# Side-chain replacements in a minibinder for 6-pyruvoyl tetrahydropterin synthase

The target was 6-pyruvoyl tetrahydropterin synthase from a marine sediment metagenome.

Target sequence: MLTVRTQIEAPGYHYWPAVSGESFLGNLHRHMFTFSAELRVDGVDREVEFFALQDQMRAILAHPSTPFNGLLLPRVGVAMSCEALAQTMGELLGQFGYSVASCSVSEDGESEGIWYNDDNGKA

Starting binder: HSKYGLSKKQIKEIADLINKEIDKNDEIGAIIVAYLAIRDISDLSSKSAAKAAKEVAKAIKKIFADKKKTTKQAKKEVKKEAKKILN

Predicted starting complex, target first:
Amino acid sequence: MLTVRTQIEAPGYHYWPAVSGESFLGNLHRHMFTFSAELRVDGVDREVEFFALQDQMRAILAHPSTPFNGLLLPRVGVAMSCEALAQTMGELLGQFGYSVASCSVSEDGESEGIWYNDDNGKA
Amino acid sequence: HSKYGLSKKQIKEIADLINKEIDKNDEIGAIIVAYLAIRDISDLSSKSAAKAAKEVAKAIKKIFADKKKTTKQAKKEVKKEAKKILN
């Protein structure tokens, strides 16, 4: 099985619950999220256009109808784990016709959540 | 083997949500909403819901590709395709 992989970076915010009356600035934290998608290919060169895939991921991430809508606002990231973000992105990419093998999300290049598609490439 | 077995009521609710995005001429939104609506309204497993949503998404893509369709025609076809796929 051959796969190709690309990623986008998206700045996001999360909001820590108020603890001990911290200031507004102390409750807002910015993270750099990295969304990575691994797609199955059948050995044909250039089957996946990487820039188009990156643009699709950005469009999904920014769309007001997705759970990601808050990622670019305060309170982003706290409501969804990296693995939940990865699963949602991977499943949505599938709706746009991509043959997704896996999707992953990391915070600031450190902690990573991974979703593996278990559809045997046929589902 | 039957399709996904959604009720007429469930199918109407899903199609109505998709059609709000059709009214906005928003193909990306229609595809996203189809997935979320099927996942949230149906009793399907997560895997079956994603599969059903892919079939509906293919129909949505074809509807948007036909540049001669009016919004009214597109909405009618969404209802027809959702019933065909999800029932």
């Amino acid at each position: 099985m051959l796969t190709v992989r690309t990623q986008i970076e998206a700045p996001g915010y999360h909001y820590w619950p108020a603890v001990s009356g911290e200031s507004f600035l102390g409750n807002l934290h910015r993270h750099m999220f990295t969304f990575s998608a691994e797609l199955r290919v059948d050995g044909v060169d250039r089957e996946v256009e990487f820039f188009a895939l990156q643009d699709q991921m950005r469009a999904i991430l920014a769309h007001p109808s997705t759970p990601f809508n808050g990622l670019l606002l305060p309170r982003v990231g706290v409501a969804m784990s990296c693995e939940a973000l990865a699963q949602t992105m991977g499943e949505l990419l599938g709706q746009f016709g991509y043959s997704v093998a896996s999707c992953s999300v990391s915070e600031d290049g450190e902690s990573e959540g991974i979703w593996y598609n278990d559809d045997n490439g046929k589902a | 083997h039957s399709k996904y077995g959604l009720s007429k009521k469930q199918i109407k609710e899903i199609a109505d949500l998709i059609n709000k995005e059709i009214d906005k001429n928003d193909e990306i939104g229609a595809i996203i909403v189809a997935y979320l609506a099927i996942r949230d309204i149906s009793d399907l497993s997560s895997k079956s819901a994603a599969k059903a949503a892919k079939e509906v998404a293919k129909a949505i893509k074809k509807i948007f590709a036909d540049k001669k369709k009016t919004t009214k025609q597109a909405k009618k076809e969404v209802k027809k395709e959702a019933k065909k796929i999800l029932n």

All structures here were computer models, and the effects on binding were predicted from them rather than measured.

## Trial 1: Leu36Pro

Leu36Pro was predicted to destabilize the complex, so the starting binder remained the working design. Proline still lay against target Pro67, as leucine had, but binder Ile32, a turn earlier in helix 2, lost contact with target Thr66 and Leu92. Proline cannot donate a backbone hydrogen bond and may have distorted this helix.

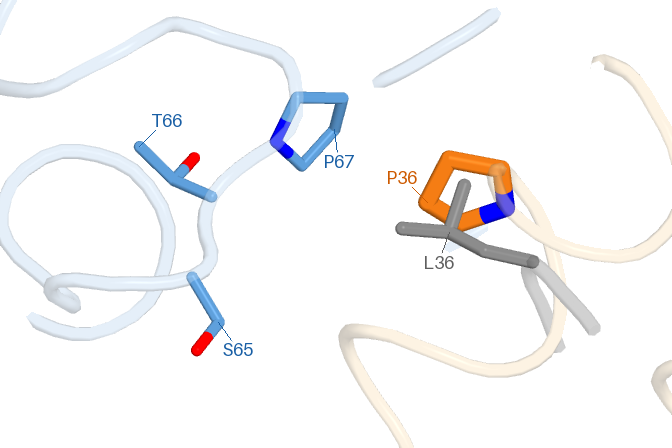
Leu36Pro beside target Ser65, Thr66 and Pro67, with the old side chain in gray, the new one in orange and target residues in blue. These views use one predicted model apiece and draw its polar contacts as dashes; the text counts only contacts that most of the models share.

## Trial 2: Glu21Gln + Ile28Met

This pair was predicted to stabilize the complex and was carried forward. In binder helix 1, Glu21 had only grazed target His63 and Ser65, whereas Gln21 formed a hydrogen bond with Ser65. In helix 2, Ile28 had rested against target Phe96, and the longer, more flexible methionine also reached Ala59, Ile60 and His63. Fuller coverage of that largely nonpolar patch was a plausible benefit, although either replacement could have been responsible.

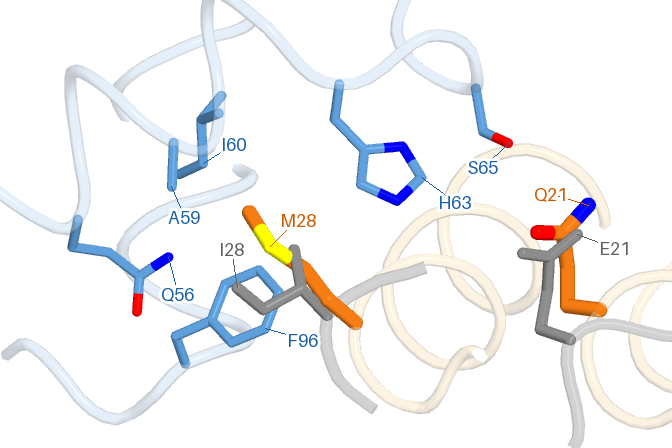
Ile28Met and Glu21Gln with target Gln56, Ala59, Ile60, His63, Ser65 and Phe96.

## Trial 3: Tyr35His

With Tyr35His, the complex was predicted to be less stable, and tyrosine stayed. Both rings sat on helix 2 against target Glu91, Leu92 and Gln95, but histidine exchanged tyrosine's hydrogen bond to Glu91 for one to Gln95. The smaller, more polar ring probably covered this surface less well, and a bond to neutral glutamine may have been a poor substitute for one to a carboxylate.

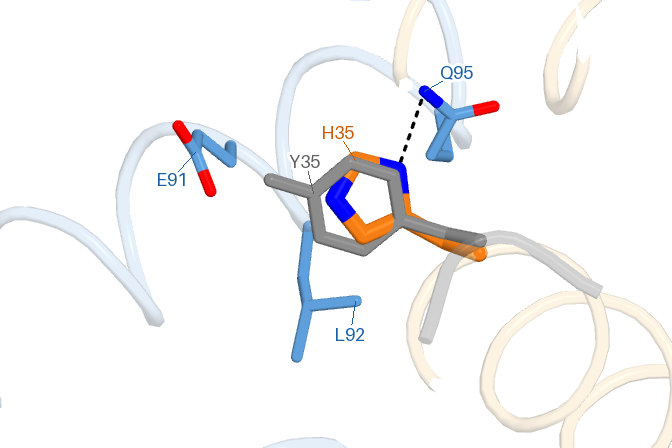
Tyr35His with target Glu91, Leu92 and Gln95.

## Trial 4: Gln21His

Gln21His was also predicted to destabilize the complex and was dropped. Histidine preserved the hydrogen bond to target Ser65, while distant binder Lys47 lost its hydrogen bond to the backbone of target Asp118. The local contacts did not explain the result.

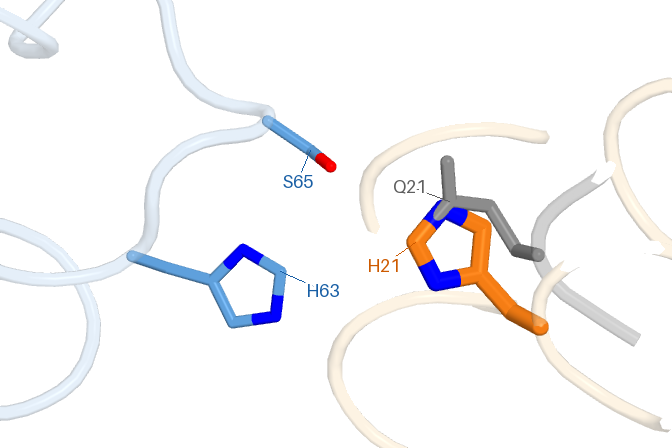
Gln21His beside target His63 and Ser65.

## Trial 5: Ile31Ser + Lys54Asn

A large destabilization was predicted for Ile31Ser + Lys54Asn, and neither was kept. Ile31 in helix 2 had fitted against target Gln95 and Phe96. Serine retained the Phe96 contact but met Gln95 through a backbone hydrogen bond instead. In helix 3, Lys54 had touched target Gly94 and used its backbone to hydrogen-bond with Gln95, while the shorter asparagine hardly reached either. Both replacements removed carbon surface around Gln95, which may have loosened the fit.

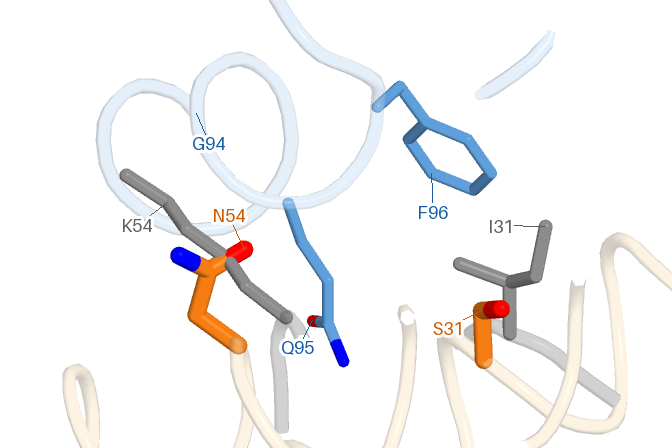
Ile31Ser and Lys54Asn with target Gly94, Gln95 and Phe96.

## Trial 6: Ala50Val

Ala50Val was predicted to stabilize the complex and entered the working design. Ala50 in helix 3 had offered a backbone hydrogen bond to target Gln95, whereas valine made side-chain contact with target Glu91. Farther along, binder Lys61 gained hydrogen bonds to the backbone of target Gln95 and Phe96 and settled against Phe96. The added bulk may have seated the helix better, outweighing lost contacts that included binder Ile32 with target Leu92.

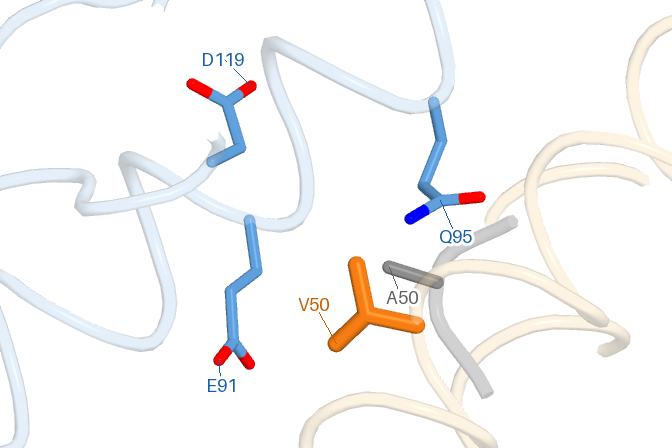
Ala50Val with target Glu91, Gln95 and Asp119.

## Trial 7: Val33Asn + Lys54Arg

These replacements left the predicted stability essentially unchanged and were not adopted. Val33 in helix 2 had only skimmed target Ser65, and asparagine formed a hydrogen bond with it. Arg54 preserved lysine's hydrogen bonds to target Gln95 and the backbone of Ala123, but leaned against Ala123 instead of Gly94 and Gln95. Either the effects canceled or neither mattered much.

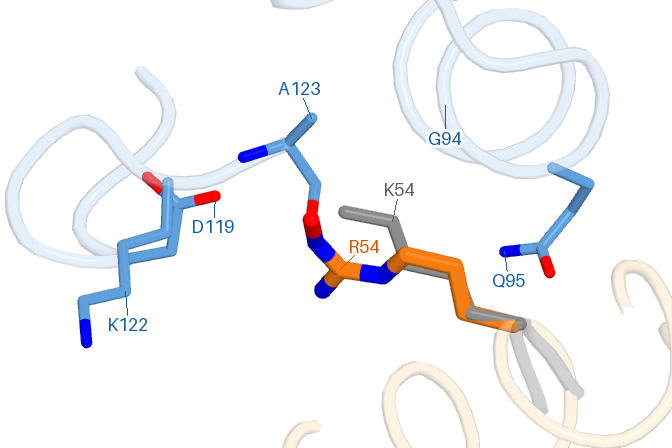
Lys54Arg with target Gly94, Gln95, Asp119, Lys122 and Ala123.

## Trial 8: Ala57Leu

The prediction for Ala57Leu was a less stable complex, so alanine was retained. Its methyl group on helix 3 had fitted against target Gln95, yet the larger leucine made only marginal contact there. Binder Ile31 also lost Gln95, and binder Lys47 lost its salt bridge to target Asp118. Leucine was probably too bulky for the space, and new hydrogen bonds from binder Arg39 to target Thr88 and binder Ser46 to target Glu91 did not compensate.

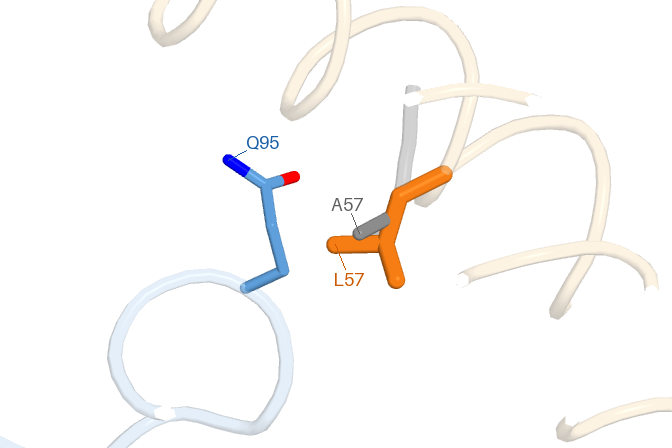
Ala57Leu beside target Gln95.

## Trial 9: Asp26Gln

Asp26Gln was predicted to destabilize the complex and was set aside. Asp26, in the loop before helix 2, had hydrogen-bonded to target His63, which glutamine scarcely touched. The backbone hydrogen bond from binder Gly29 to His63 disappeared too, as did the salt bridge from binder Lys47 to target Asp118. The short carboxylate seemed better placed to hold the histidine at the start of the helix than a longer, neutral amide.

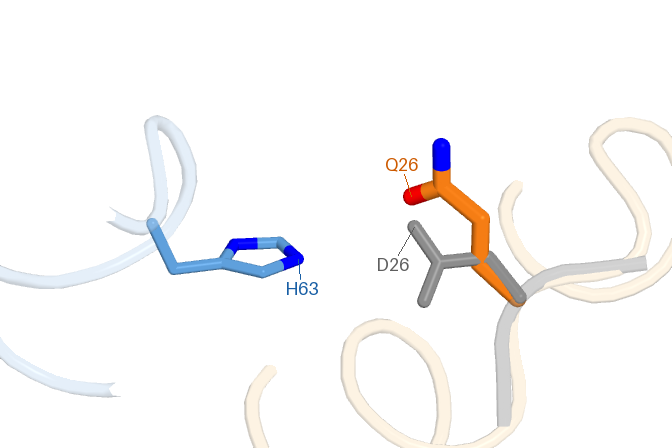
Asp26Gln beside target His63.

## Trial 10: Ala53Val + Ala57Gly

Together, these helix 3 replacements were predicted to destabilize the complex severely, and both were discarded. Val53 made firm contact with target Gln95 where alanine had been peripheral, but Gly57 gave up alanine's contact with it. Binder Ile31 and Tyr35 lost Gln95 as well. Valine may have crowded that glutamine, while glycine removed a supporting methyl group and tends to weaken helices.

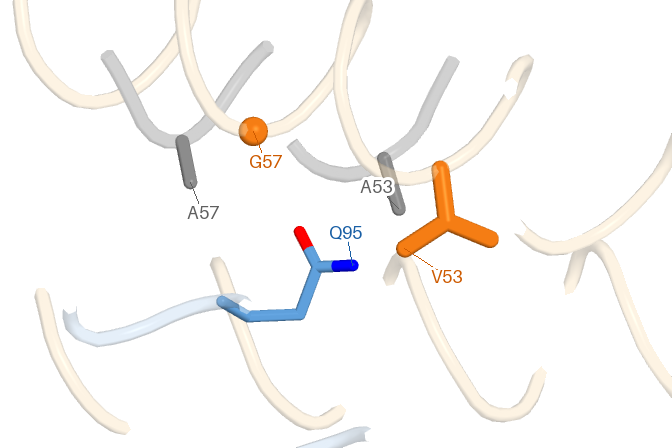
Ala53Val and Ala57Gly beside target Gln95.

## Trial 11: Ile31Phe + Lys47Arg

Ile31Phe + Lys47Arg lowered the predicted stability of the complex and was not kept. Phe31 stayed against target Phe96 but, like serine earlier, traded isoleucine's snug fit with Gln95 for a backbone hydrogen bond. At the beginning of helix 3, arginine kept the positive charge but lost lysine's salt bridge, merely brushing target Asp118, Asp119 and Lys122. Binder Lys61 also let go of target Gln95 and Phe96. At either position, shape may have mattered as much as chemical class.

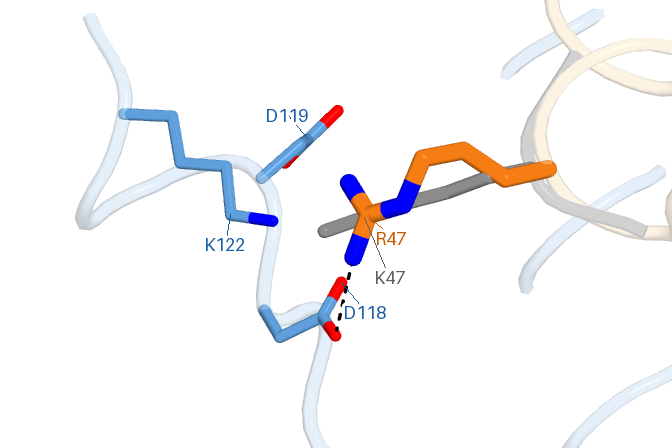
Lys47Arg with target Asp118, Asp119 and Lys122.

## Trial 12: Met28Phe + Ile31Asp

The complex was predicted to be strongly destabilized by this pair, leaving the working design as it was. Phe28 reached the same target residues as methionine: Ala59, Ile60, His63 and Phe96. Asp31 replaced isoleucine's close fit against target Gln95 with a backbone hydrogen bond and put a charge beside Phe96, where shedding water would be costly. That made aspartate the likelier cause, but binder Gly29 lost its hydrogen bond to His63, so the rigid ring nearby may have contributed.

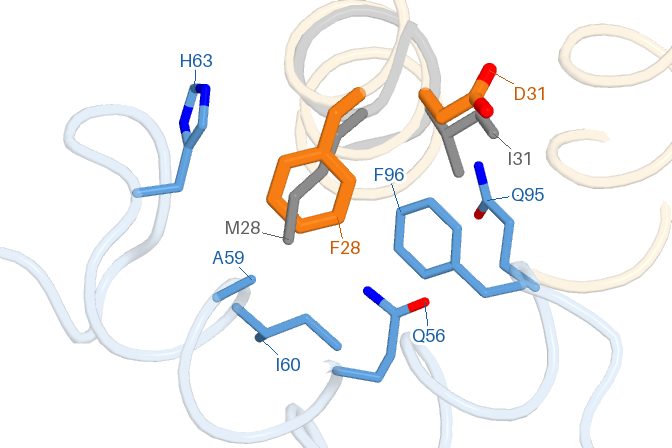
Met28Phe and Ile31Asp with target Gln56, Ala59, Ile60, His63, Gln95 and Phe96.

## Trial 13: Lys47Met + Ala53Ile

Lys47Met + Ala53Ile was predicted to destabilize the complex and went no further. Uncharged methionine could not form lysine's salt bridge to target Asp118 and found no lasting partner. Ile53 pressed against target Gln95 and, as in the Val53 variant, binder Tyr35 lost contact with that residue. Binder Val50 also left target Glu91. The repeat suggested crowding by branched side chains at position 53, though the missing salt bridge was an equally reasonable explanation.

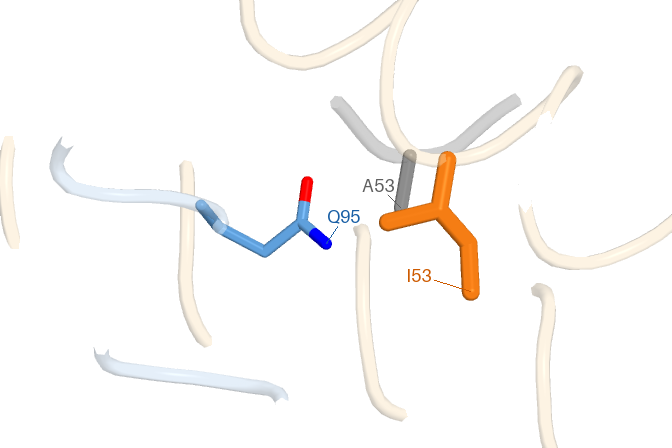
Ala53Ile beside target Gln95.

## Trial 14: Met28Val + Val50Lys

A sharp fall in stability was predicted for this combination, which was rejected. Val28 kept target His63 and Phe96 but fell short of Ala59 and Ile60, which methionine had covered. Lys50 maintained valine's contact with target Glu91 and added a salt bridge to it. Elsewhere, binder Leu36 lost target Pro67, and binder Lys47 lost target Asp118. The new ion pair apparently could not offset these losses, although lysine's own effect was not isolated.

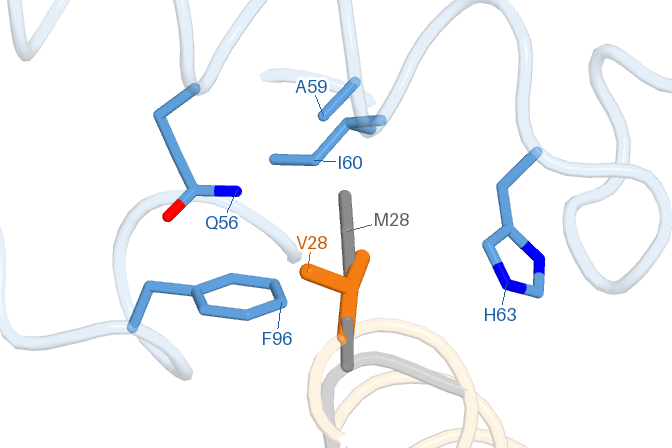
Met28Val with target Gln56, Ala59, Ile60, His63 and Phe96.

## Trial 15: Tyr35Asn

On its own, Tyr35Asn was predicted to destabilize the complex greatly, so tyrosine again stayed. The binder could not be placed reliably on the target, leaving no new contacts to interpret. Asparagine lacks the ring that had covered target Glu91, Leu92 and Gln95, and was probably too short to copy the hydrogen bond to Glu91. Alongside the milder histidine result, this pointed to a need for a large aromatic residue.

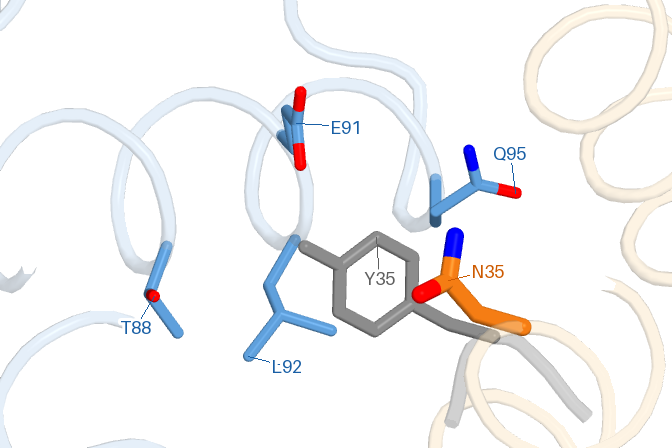
Tyr35Asn with target Thr88, Glu91, Leu92 and Gln95.

## Trial 16: Ile32Pro + Ala57Leu

These replacements were predicted to make the complex far less stable and were not retained. Ile32 had nestled among target His63, Ser65 and Phe96, and Ala57 against Gln95, but the variant had no trustworthy binding arrangement. Because Ala57Leu alone had been less damaging, proline probably added to the harm by disrupting helix 2 and removing a central hydrophobic side chain.

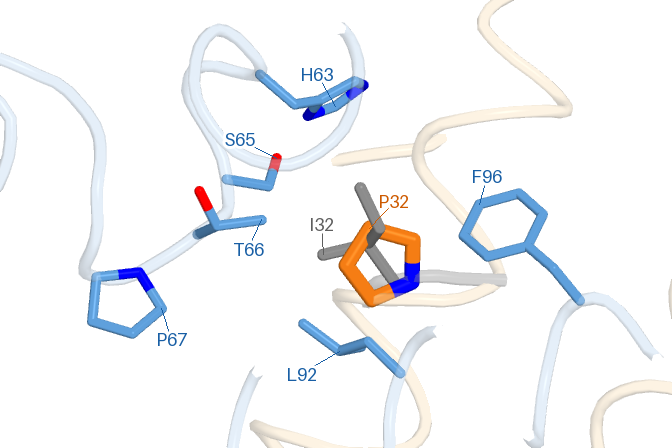
Ile32Pro with target His63, Ser65, Thr66, Pro67, Leu92 and Phe96.

## Trial 17: Ile38Thr + Ser48Thr

Ile38Thr + Ser48Thr was predicted to stabilize the complex and became the working design. Neither position 38 in helix 2 nor position 48 in helix 3 had a persistent target contact, before or after. Binder Val50 gained a backbone hydrogen bond to target Gln95, while binder Lys54 lost contact with target Gly94. A small shift between the helices was possible, but the contacts offered no clear explanation.

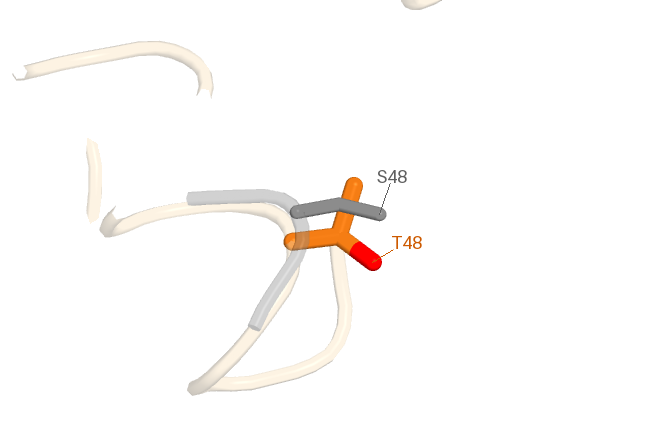
Ser48Thr, with no target residue near enough to be drawn.

## The final design

The best design combined Glu21Gln + Ile28Met + Ile38Thr + Ser48Thr + Ala50Val. It was predicted to form a much more stable complex than the starting binder, with a confidently modeled interface.

Final binder: HSKYGLSKKQIKEIADLINKQIDKNDEMGAIIVAYLATRDISDLSSKTAVKAAKEVAKAIKKIFADKKKTTKQAKKEVKKEAKKILN

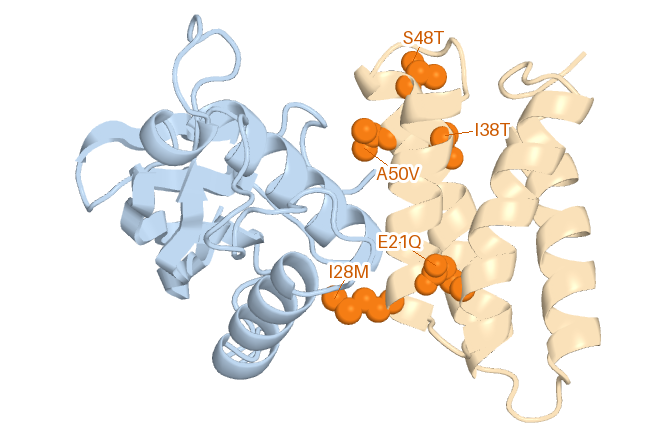
The whole final complex, with the target in pale blue, the binder in pale orange and side chains that differ from the start as orange spheres.

## What the predictions favored

Binder helix 2 carried the core of the interface. The predictions favored a large aromatic with a hydrogen-bond donor at position 35, where tyrosine covered target Glu91, Leu92 and Gln95. They also favored a long, flexible nonpolar residue at 28 to span target Ala59, Ile60, His63 and Phe96, isoleucines at 31 and 32 beside target Phe96, and leucine at 36 against target Pro67. Binder Asp26 and the Gly29 backbone held target His63.

On helix 3, the preferred arrangement was valine at 50 against target Glu91, alanines at 53 and 57 beside target Gln95, and lysines at 47, 54 and 61. These lysines met target Asp118, Gln95 and the Gln95–Phe96 backbone, respectively.

The predictions argued against proline in helix 2, smaller residues at 35, glutamine at 26 and extra bulk at 57. Shortening residue 28, replacing Ile31 or Lys47, and enlarging Ala53 also looked unfavorable, though each was tried only alongside another replacement. An added hydrogen bond or salt bridge did not make up for a poorer fit around target Gln95 and Phe96.